The target is a bacterial desulfoferrodoxin ferrous iron-binding domain-containing protein, and the binder is an antibody Fv with a heavy chain (HC) and a light chain (LC), each numbered sequentially from its first residue.

Target sequence: MTGSESIQTSRRKFLGISAKGFLLAIFLQIGFPLRAAASSPKDVLPAYDATARKLTVKIIHSSASPEFHYIEKVEIKKGGKTISATEYDNQPDRETFSYVYPIEAAPGDILEIKAICSILGSKTVKLTVTAS

Starting parent sequence: VH: EVQLQESGPSLVKPSQTLSLTCSVTGDFISSHSWSWIRKFPGNKLEYMGYINQNGNTHYHPSLKSRISITRDTSKNQHYLQLSSVTTEDTATYYCANKPLKYWGEGTLVTVSA VL: DIVLTQSPATLSVTPGDSVSLSCRASQSVDIMFHWYQQKSHESPRLLIKYTSIRMSGIPSRFSGSGSGTDFTLSINSVETEDFGMYFCQQLLGQSATFGGGTKLEIK

A model of the two together, with the target as the first chain:
């Protein structure tokens, strides 16, 4: 009991004592949660064309520097499995743009689309495929 | 692992065109943007320009009239051409991916009569 | 055209010292700012992207901070492997310019 209690007490003291310092360090290292939210896409708007077997993904992501701040990856999952993963080195517009992907899906399938920012942050949306 | 290697002449005469090749091995080349950087004597770095995955190029304004960056995705190579060189173009030339995560080893090019 | 000014030009330290390297931009670059290390006979290595995001494999003694025009690379308890050149880079302007570098050398 003594060794266990002093380890637990030390960890609580360390956390309590360093809570102020820890928060400062987090902010100095780019307050991770705040930056992730600020750099995440505002919206990801998928639309599936069952006739063409194509998924159009419209992305709203503001960037003053599309060549160096952009959506670096779009992942598409079906049934928990990745069926498309495309990497990018820029984005085509400062605010709104679309990508088109050849995707095989049937009515009732749930597609999960994740867009990942080059800095930090991402947005995931789900799309239930319907009959055209 | 992705690896990049520069090749080309180490000595070029003034007024000639400097031509360098970057060969990429490892994962891929076709979906990425590629760049050229040079380091002058005195440790100054210059981002010369890049070619995007769609083939569009972007060049440092001071070089725009003399620089060409091209690629051949079937060979996993990209190329630098710098025309009308002077002794002020003497530098170590690096190829890299656009985000500058992967760098070649660098090749020293001397421009001298 | 955005000019980056690094200071000091040379920093002489003993292993174990903690140091800060400064880079100042002539106009705001927000957080579009990277730090690189170049050791003797090596190519540059990206250390910190977007002001403070440490690249995979970079030791935690390296940290970056700042925004706008004033940026700092901090190294807590310098190790012998850390000596070399350090460069800053901005990625907001047309030319994606580099700073002039700071040499970190053994005292």
């Amino acid at each position: 009991m003594t060794g266990s209690e002093s380890i637990q007490t030390s960890r609580r003291k360390f956390l309590g004592i360093s809570a102020k310092g820890f928060l400062l360090a987090i902010f100095l290292q780019i307050g991770f949660p705040l930056r992730a939210a600020a750099s995440s896409p505002k919206d990801v708007l998928p639309a599936y064309d069952a006739t063409a077997r194509k998924l159009t993904v419209k992305i709203i992501h503001s960037s003053a520097s599309p060549e160096f701040h952009y959506i670096e990856k779009v992942e598409i999952k079906k049934g928990g499995k990745t069926i498309s993963a495309t990497e990018y080195d820029n984005q085509p517009d400062r605010e709104t743009f679309s990508y088109v992907y050849p995707i095989e899906a049937a009515p009732g399938d749930i597609l999960e689309i994740k867009a990942i920012c080059s800095i930090l942050g991402s947005k995931t949306v789900k799309l239930t495929v319907t009959a055209s | 692992e992705v690896q990049l290697q520069e090749s080309g002449p180490s000595l070029v005469k003034p007024s000639q065109t400097l031509s360098l090749t970057c060969s990429v091995t490892g994962d891929f080349i076709s979906s990425h943007s590629w760049s050229w950087i040079r380091k002058f004597p005195g440790n100054k770095l210059e981002y010369m320009g890049y070619i995007n995955q769609n083939g569009n190029t972007h060049y440092h304004p001071s070089l725009k009239s003399r620089i060409s960056i091209t690629r051949d995705t079937s060979k996993n190579q990209h190329y630098l051409q710098l025309s009308s060189v002077t002794t002020e173009d003497t530098a170590t030339y690096y190829c890299a991916n656009k985000p500058l995560k992967y760098w070649g080893e660098g090749t020293l090019v001397t421009v001298s009569a | 055209d955005i000019v980056l000014t690094q200071s000091p030009a040379t920093l002489s330290v003993t292993p174990g010292d903690s140091v800060s390297l400064s880079c100042r931009a002539s106009q705001s670059v927000d957080i579009m700012f990277h730090w690189y290390q170049q050791k003797s006979h090596e190519s540059p290595r990206l250390l910190i992207k977007y002001t403070s995001i440490r690249m995979s494999g970079i030791p935690s003694r390296f940290s970056g901070s700042g925004s706008g025009t004033d940026f700092t690379l901090s190294i807590n308890s310098v190790e012998t492997e850390d000596f070399g050149m350090y460069f800053c880079q901005q990625l907001l302007g047309q030319s994606a310019t580099f700073g002039g570098g700071t040499k970190l050398e053994i005292k």

The structures and binding outcomes discussed here all come from a structure prediction model; none has been measured.

## Candidate 1: HC S33Y, HC K98R and LC L92F

The predicted outcome of S33Y, K98R and L92F together is a large destabilization of the complex, so the parent sequence stands. In the parent, S33 in CDR-H1 makes a backbone hydrogen bond to target D89. K98 in CDR-H3 forms a salt bridge with E67, packs against E67 and F68, and hydrogen-bonds to the backbones of E67 and D89. L92 in CDR-L3 packs against A64. The model does not place the substituted complex reliably, so the new contacts cannot be read and the cause stays open. K98R at least preserves the positive charge.

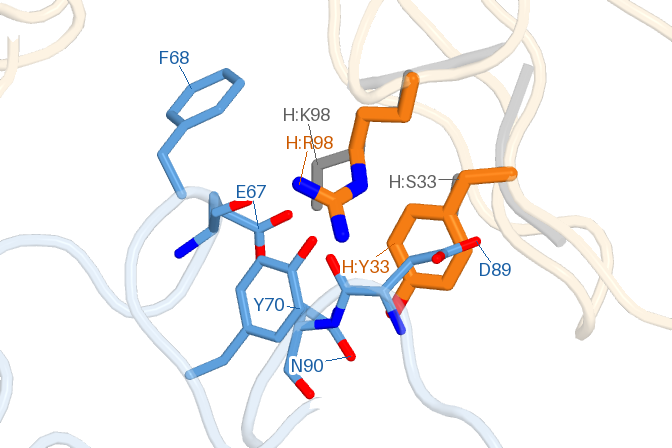
HC S33Y and K98R near target residues E67, F68, Y70, D89 and N90, with the old side chains in gray, the new ones in orange and the target in blue, laid onto the parent pose. These views use one predicted model apiece and draw its polar contacts as dashes; only those that persist from model to model count as bonds in the text.

## Candidate 2: LC M32T and LC L92D

Once M32T and L92D are in the parent sequence, affinity is predicted to be much lower, and neither substitution is kept. M32 in CDR-L1 packs against target F68 and H69; T32 rests on S65 and F68 instead. L92, which packs against A64, becomes an aspartate that only grazes A64 and S65. The pose shifts, and LC A96 no longer packs against F68. A likely reason is that both substitutions replace hydrophobic side chains with polar ones where the target offers A64 and F68, though the pair cannot be separated.

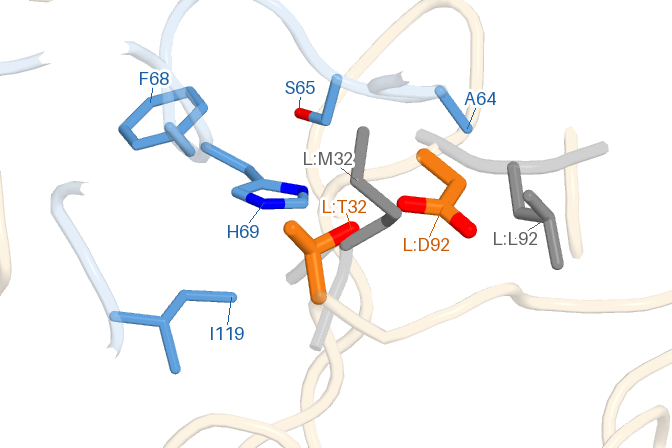
LC M32T and L92D near target residues A64, S65, F68, H69 and I119.

## Candidate 3: LC T51Y and LC L91K

In the T51Y and L91K variant, the binder's hold on the target is predicted to be weaker, and the parent sequence is retained. T51 in CDR-L2 has no steady contact with the target, and neither does Y51. L91 in CDR-L3 matters more: it packs against F68 and makes a backbone hydrogen bond to S65, and K91 keeps neither contact. As the pose shifts, LC Y50 also loses its hydrogen bonds to S118 and the F68 backbone, and LC I53 its packing on I119. Lysine's charge probably suits the hydrophobic surface of F68 poorly.

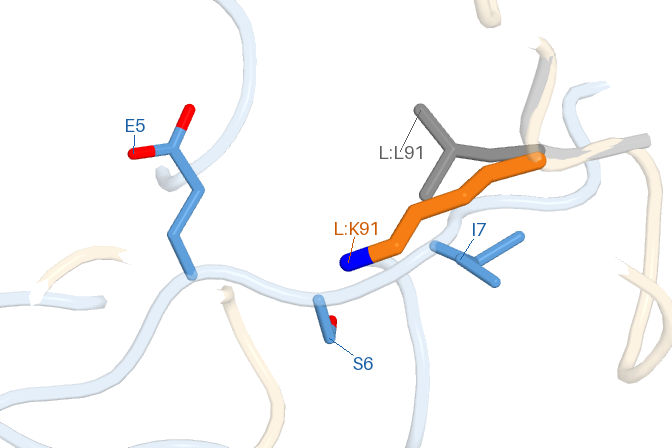
LC L91K with target residues E5, S6 and I7, the parent binder laid onto the new pose.

## Candidate 4: HC S33E, LC Y50F and LC A96Y

There is reason to expect that S33E, Y50F and A96Y together make binding to the target weaker, so the next candidate again starts from the parent sequence. E33 gains a hydrogen bond to N90 and packs against it, but sits close to D89, where S33 had made its backbone hydrogen bond. In CDR-L2, Y50 hydrogen-bonds to S118 and the F68 backbone and packs on S118 and I119; F50 keeps only the packing on I119. Y96 in CDR-L3 still packs against F68, as A96 did. The binder adopts a different pose, and repulsion between E33 and D89, both negatively charged, may contribute.

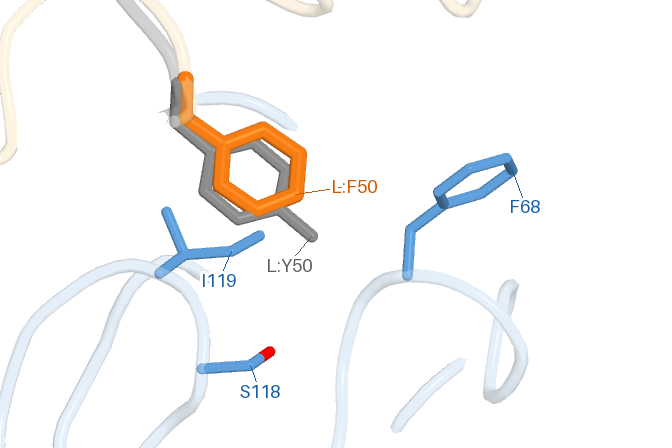
LC Y50F near target residues F68, S118 and I119, the parent binder laid onto the new pose.

## Candidate 5: HC S33G, HC N52G and LC S52K

Basically, S33G, N52G and S52K are predicted to push binding nowhere, and the parent sequence is left as it was. G33 only grazes D89, without the backbone hydrogen bond of S33. N52 in CDR-H2 hydrogen-bonds to E67, whereas G52 merely brushes D89. In CDR-L2, S52 has no steady target contact and K52 just reaches F32. The shifted pose trades one set of contacts for another: HC K98 loses its salt bridge with E67 but packs on D89, while HC Y50 gains a hydrogen bond to N90 and HC Q53 a backbone hydrogen bond to D89. These exchanges may offset one another.

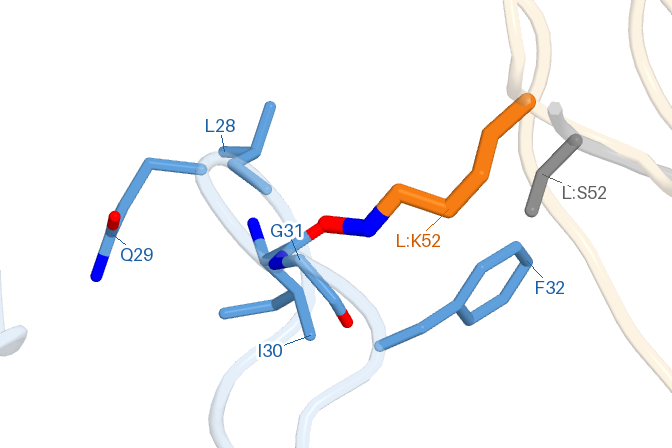
LC S52K near target residues L28, Q29, I30, G31 and F32.

## Candidate 6: HC P99E and LC D30E

The predicted outcome of P99E and D30E is a more stable complex with the target, and both substitutions enter the parent sequence. P99 in CDR-H3 only grazes target Y70, while E99 hydrogen-bonds to it. D30 in CDR-L1 has no steady contact, and E30 just touches A64. The pose shifts, adding a hydrogen bond from HC N54 to N90 and backbone hydrogen bonds from HC Q53 to D89 and LC G93 to S65. It also costs HC Y50 its hydrogen bond to E67 and LC Y50 its contacts with S118. The new polar contact with Y70 is a plausible source of the gain, but the two substitutions are not tested apart.

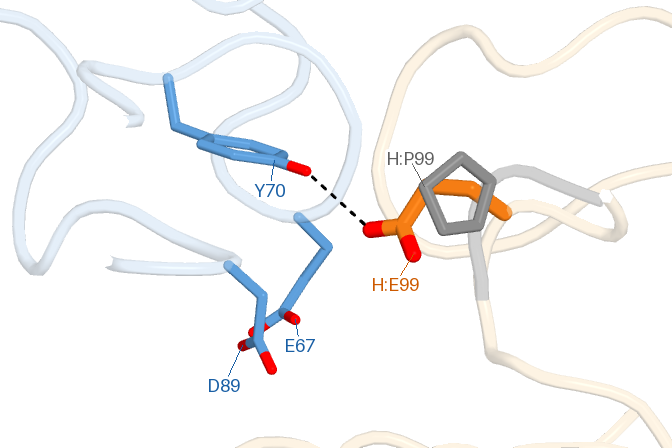
HC P99E near target residues E67, Y70 and D89.

## Candidate 7: LC I31W and LC L92Y

Once I31W and L92Y are added to the new parent sequence, affinity is predicted to be lower, and both are dropped. I31 in CDR-L1 packs on R35 and I119; W31 keeps these contacts and adds S39 and H69. L92, which only grazes A64 and S65 in this parent, gives way to a tyrosine that packs on A64. Elsewhere, HC Y50 gains a hydrogen bond to E67 and HC N54 loses the one to N90. The substituted positions touch more of the target than before, so the contacts do not explain the result.

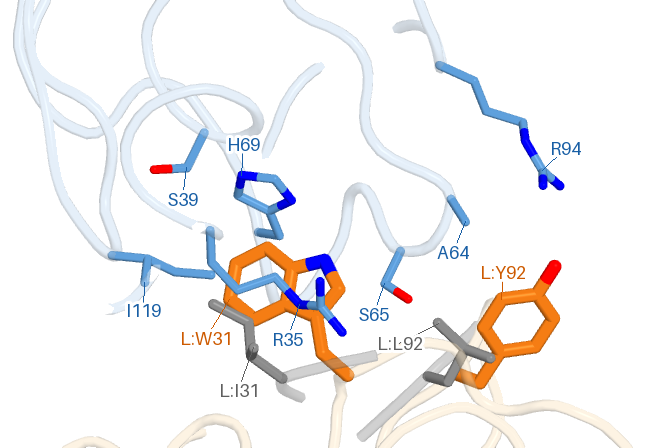
LC I31W and L92Y near target residues R35, S39, A64, S65, H69, R94 and I119.

## Candidate 8: HC Y50N, HC E99D and LC Y50L

In the variant carrying HC Y50N, HC E99D and LC Y50L, the binder's hold on the target is predicted to be far weaker, and the parent sequence is unchanged. HC Y50 packs on E67 and F68; N50 hydrogen-bonds to E67 but gives up that packing. E99 hydrogen-bonds to Y70, whereas D99 has no steady contact. LC Y50 hydrogen-bonds to the F68 backbone and packs on I119, and L50 retains only the packing. HC N54 and LC G93 also lose their hydrogen bonds to N90 and S65. Aspartate's shorter side chain may explain the lost contact with Y70, but not necessarily the whole decline.

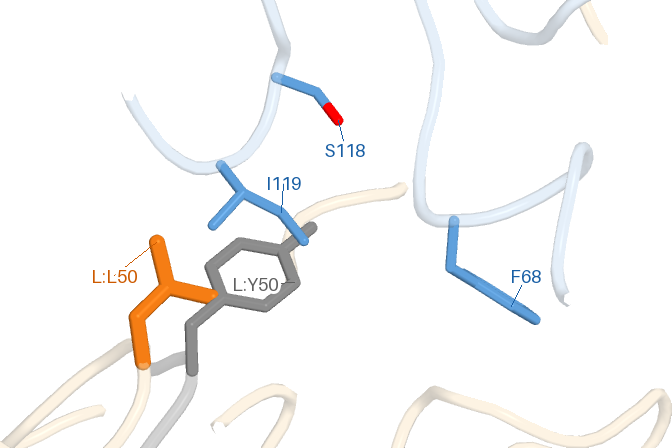
LC Y50L near target residues F68, S118 and I119.

## Candidate 9: HC N52R, HC Q53M and LC G93D

There is reason to expect that N52R, Q53M and G93D together make binding to the target stronger, and all three join the parent sequence. N52 packs on E67 and hydrogen-bonds to it. R52 turns to D89 and N90 instead, with a salt bridge to D89 and a hydrogen bond to N90. Q53 in CDR-H2 uses its side chain to hydrogen-bond to the backbones of E87 and D89; M53 gives that up but still packs on D89 and keeps its own backbone hydrogen bond there. D93 in CDR-L3 loses G93's backbone hydrogen bond to S65 and only grazes F68. The opposite charges of R52 and D89 probably help, although HC K98 loses its salt bridge with E67 and the substitutions arrive together.

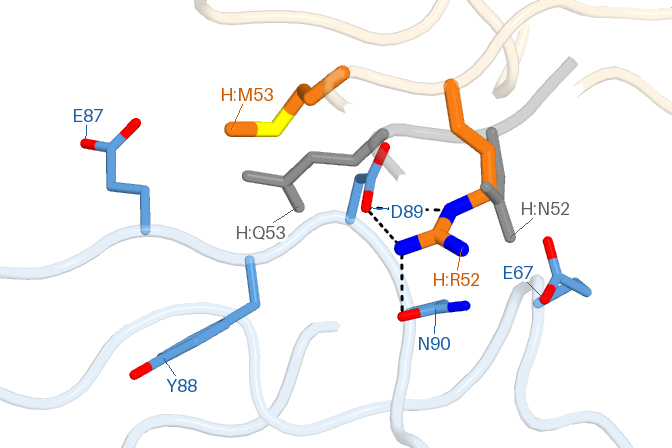
HC N52R and Q53M near target residues E67, E87, Y88, D89 and N90.

## Candidate 10: HC R52M and HC K98N

Basically, R52M and K98N are predicted to push binding sharply downward, and the parent sequence keeps R52 and K98. M52 still packs on N90 but has neither the salt bridge with D89 nor the hydrogen bond to N90. N98 preserves the hydrogen bonds to the backbones of E67 and D89 but not the packing on F68. In the shifted pose, HC S33 gains hydrogen bonds to D89 and N90, while HC M53 loses its contacts with D89. Removing two positive charges beside the acidic E67 and D89 is a likely cause, though the contribution of each is unknown.

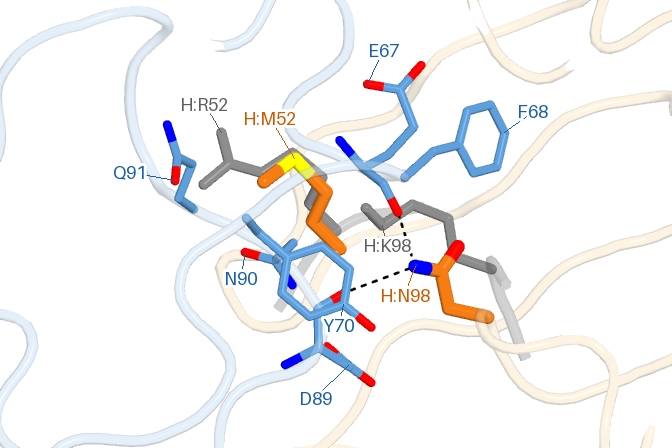
HC R52M and K98N near target residues E67, F68, Y70, D89, N90 and Q91, the parent binder laid onto the new pose.

## Candidate 11: HC K98R, LC E30H and LC L91Q

The predicted outcome of K98R, E30H and L91Q is a large destabilization of the complex, and none is carried forward. R98 keeps the contacts of K98 with F68 and the backbones of E67 and D89, and adds a salt bridge with E67 and packing on D89. H30 grazes A64, as E30 did. Q91 retains both the backbone hydrogen bond to S65 and the packing on F68. The only contact lost is that of LC M32 with S65, which seems too little to account for so large a decline; the contacts leave it unexplained.

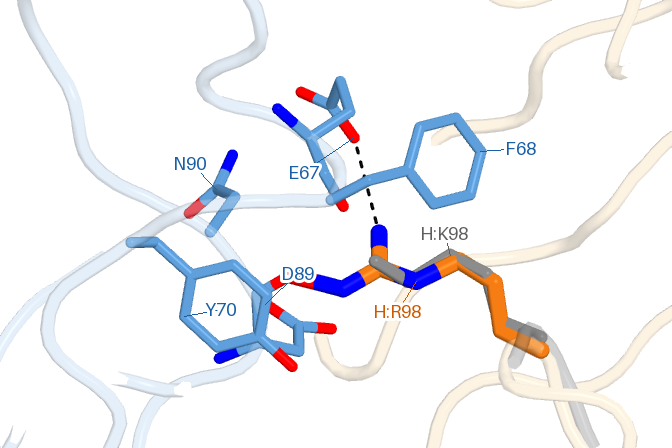
HC K98R near target residues E67, F68, Y70, D89 and N90, the parent binder laid onto the new pose.

## Candidate 12: HC S33T, HC M53L and LC Y50W

Once S33T, M53L and Y50W are in the sequence, affinity is predicted to be lower, and the parent sequence remains in place. T33 preserves the hydrogen bond to D89. L53 keeps its backbone hydrogen bond to D89 and packs more widely, on E87, Y88 and D89. W50 packs on F68 and I119 but loses tyrosine's hydrogen bond to the F68 backbone. HC R52 also exchanges its salt bridge with D89 for one with E67 and gives up N90. The lost polar contact at LC position 50 may matter, but the move of R52 is an equally open explanation.

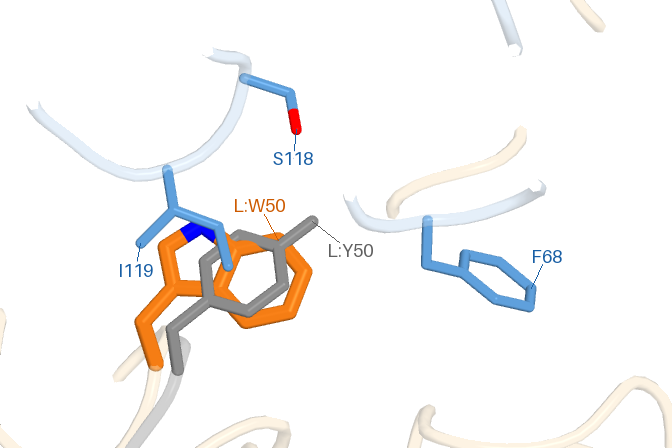
LC Y50W near target residues F68, S118 and I119.

## Candidate 13: LC Y50N, LC S52D and LC L91A

In the Y50N, S52D and L91A variant, the binder's hold on the target is predicted to be weaker, so the parent sequence is kept. N50 still packs on I119 but exchanges the hydrogen bond to the F68 backbone for a backbone hydrogen bond to R35. S52, which hydrogen-bonds to R35 in this parent, becomes an aspartate that forms a salt bridge with R35. A91 makes the same contacts with S65 and F68 as L91. The new salt bridge evidently does not compensate; alanine's smaller side chain, which offers F68 less hydrophobic surface, may be part of the reason.

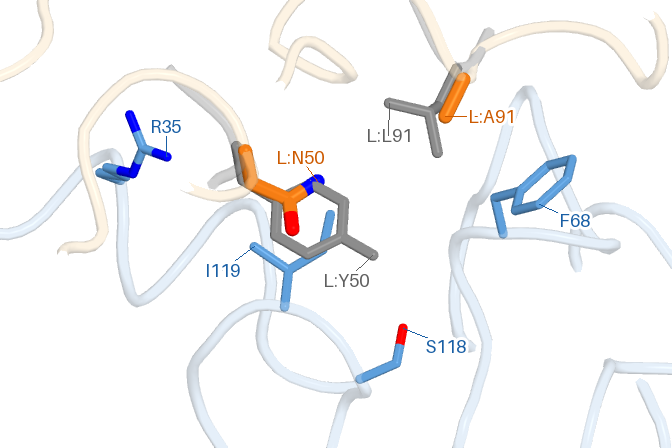
LC Y50N and L91A near target residues R35, F68, S118 and I119.

## Candidate 14: HC M53Y and LC Y50M

There is reason to expect that M53Y and Y50M together make binding to the target much weaker, and the parent sequence is not altered. Y53 packs on D89 but loses the backbone hydrogen bond made by M53. M50 keeps the packing on I119 without the hydrogen bond to the F68 backbone. The pose shifts, and HC R52 loses its salt bridge with D89 and its packing on D89 and N90, while HC K98 regains a salt bridge with E67. Losing the charge pairing between R52 and D89 probably contributes, but neither substitution can be blamed alone.

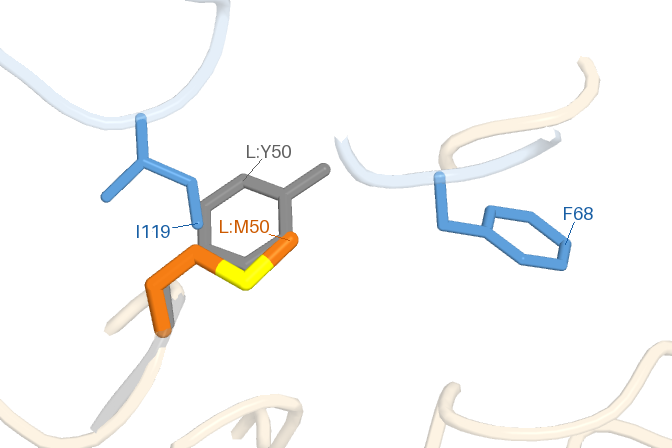
LC Y50M near target residues F68 and I119, the parent binder laid onto the new pose.

## Candidate 15: LC L92F and LC A96G

Basically, L92F and A96G are predicted to push binding nowhere, and the parent sequence stays as it was. L92 packs on A64 and makes a backbone hydrogen bond to S65; F92 does both and also packs on S65. A96 only grazes F68, and G96 has no steady contact. HC Y50 gains packing on F68 as the pose shifts. Exchanging one hydrophobic side chain for another at position 92 plausibly changes little here.

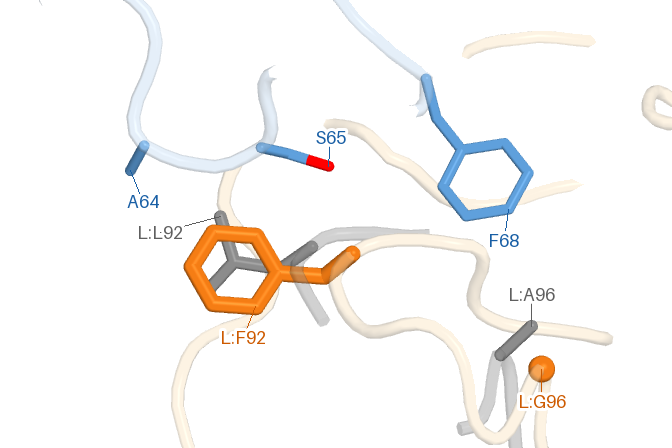
LC L92F and A96G near target residues A64, S65 and F68.

## The final sequence

The best design is the parent sequence established by candidate 9, carrying HC N52R, Q53M and P99E with LC D30E and G93D. It is predicted to bind far more strongly than the starting sequence.

Final sequence: VH: EVQLQESGPSLVKPSQTLSLTCSVTGDFISSHSWSWIRKFPGNKLEYMGYIRMNGNTHYHPSLKSRISITRDTSKNQHYLQLSSVTTEDTATYYCANKELKYWGEGTLVTVSA VL: DIVLTQSPATLSVTPGDSVSLSCRASQSVEIMFHWYQQKSHESPRLLIKYTSIRMSGIPSRFSGSGSGTDFTLSINSVETEDFGMYFCQQLLDQSATFGGGTKLEIK

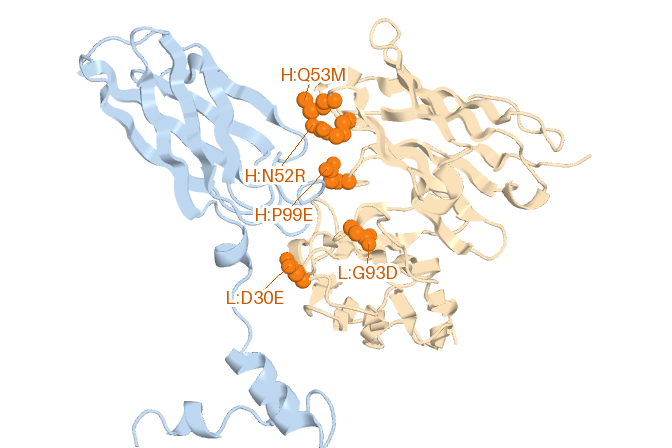
The whole final complex, with the target in pale blue, the binder in pale orange and the side chains that differ from the start as orange spheres.

## What this target favors in a binder

The predictions favor a heavy chain that brings positive charge to the acidic patch around E67 and D89. Arginine at HC 52 and lysine at HC 98 fill this role, and losing both charges together is expected to be costly. Arginine at HC 98 is no safe replacement, since both combinations containing it fare far worse. HC 33 appears best left as serine: glutamate brings like charge towards D89, and threonine keeps the contact without a predicted gain. Methionine at HC 53 belongs to the best design, while leucine and tyrosine appear only in weaker combinations. At HC 99, glutamate reaches Y70 and the shorter aspartate does not.

On the light chain, tyrosine at position 50 looks most valuable. Phenylalanine, leucine, tryptophan, asparagine and methionine all lose its hydrogen bond to the F68 backbone, and every combination containing them is predicted to be weaker. Positions 32, 91 and 92 face A64, S65 and F68 and seem to want hydrophobic side chains: methionine at 32, leucine at 91, and leucine or perhaps phenylalanine at 92. Polar or charged replacements there are best avoided, as is trimming L91 to alanine. Because the substitutions were always tested in groups, these remain preferences rather than proven rules. Nor do added contacts guarantee a gain, as I31W and K98R show.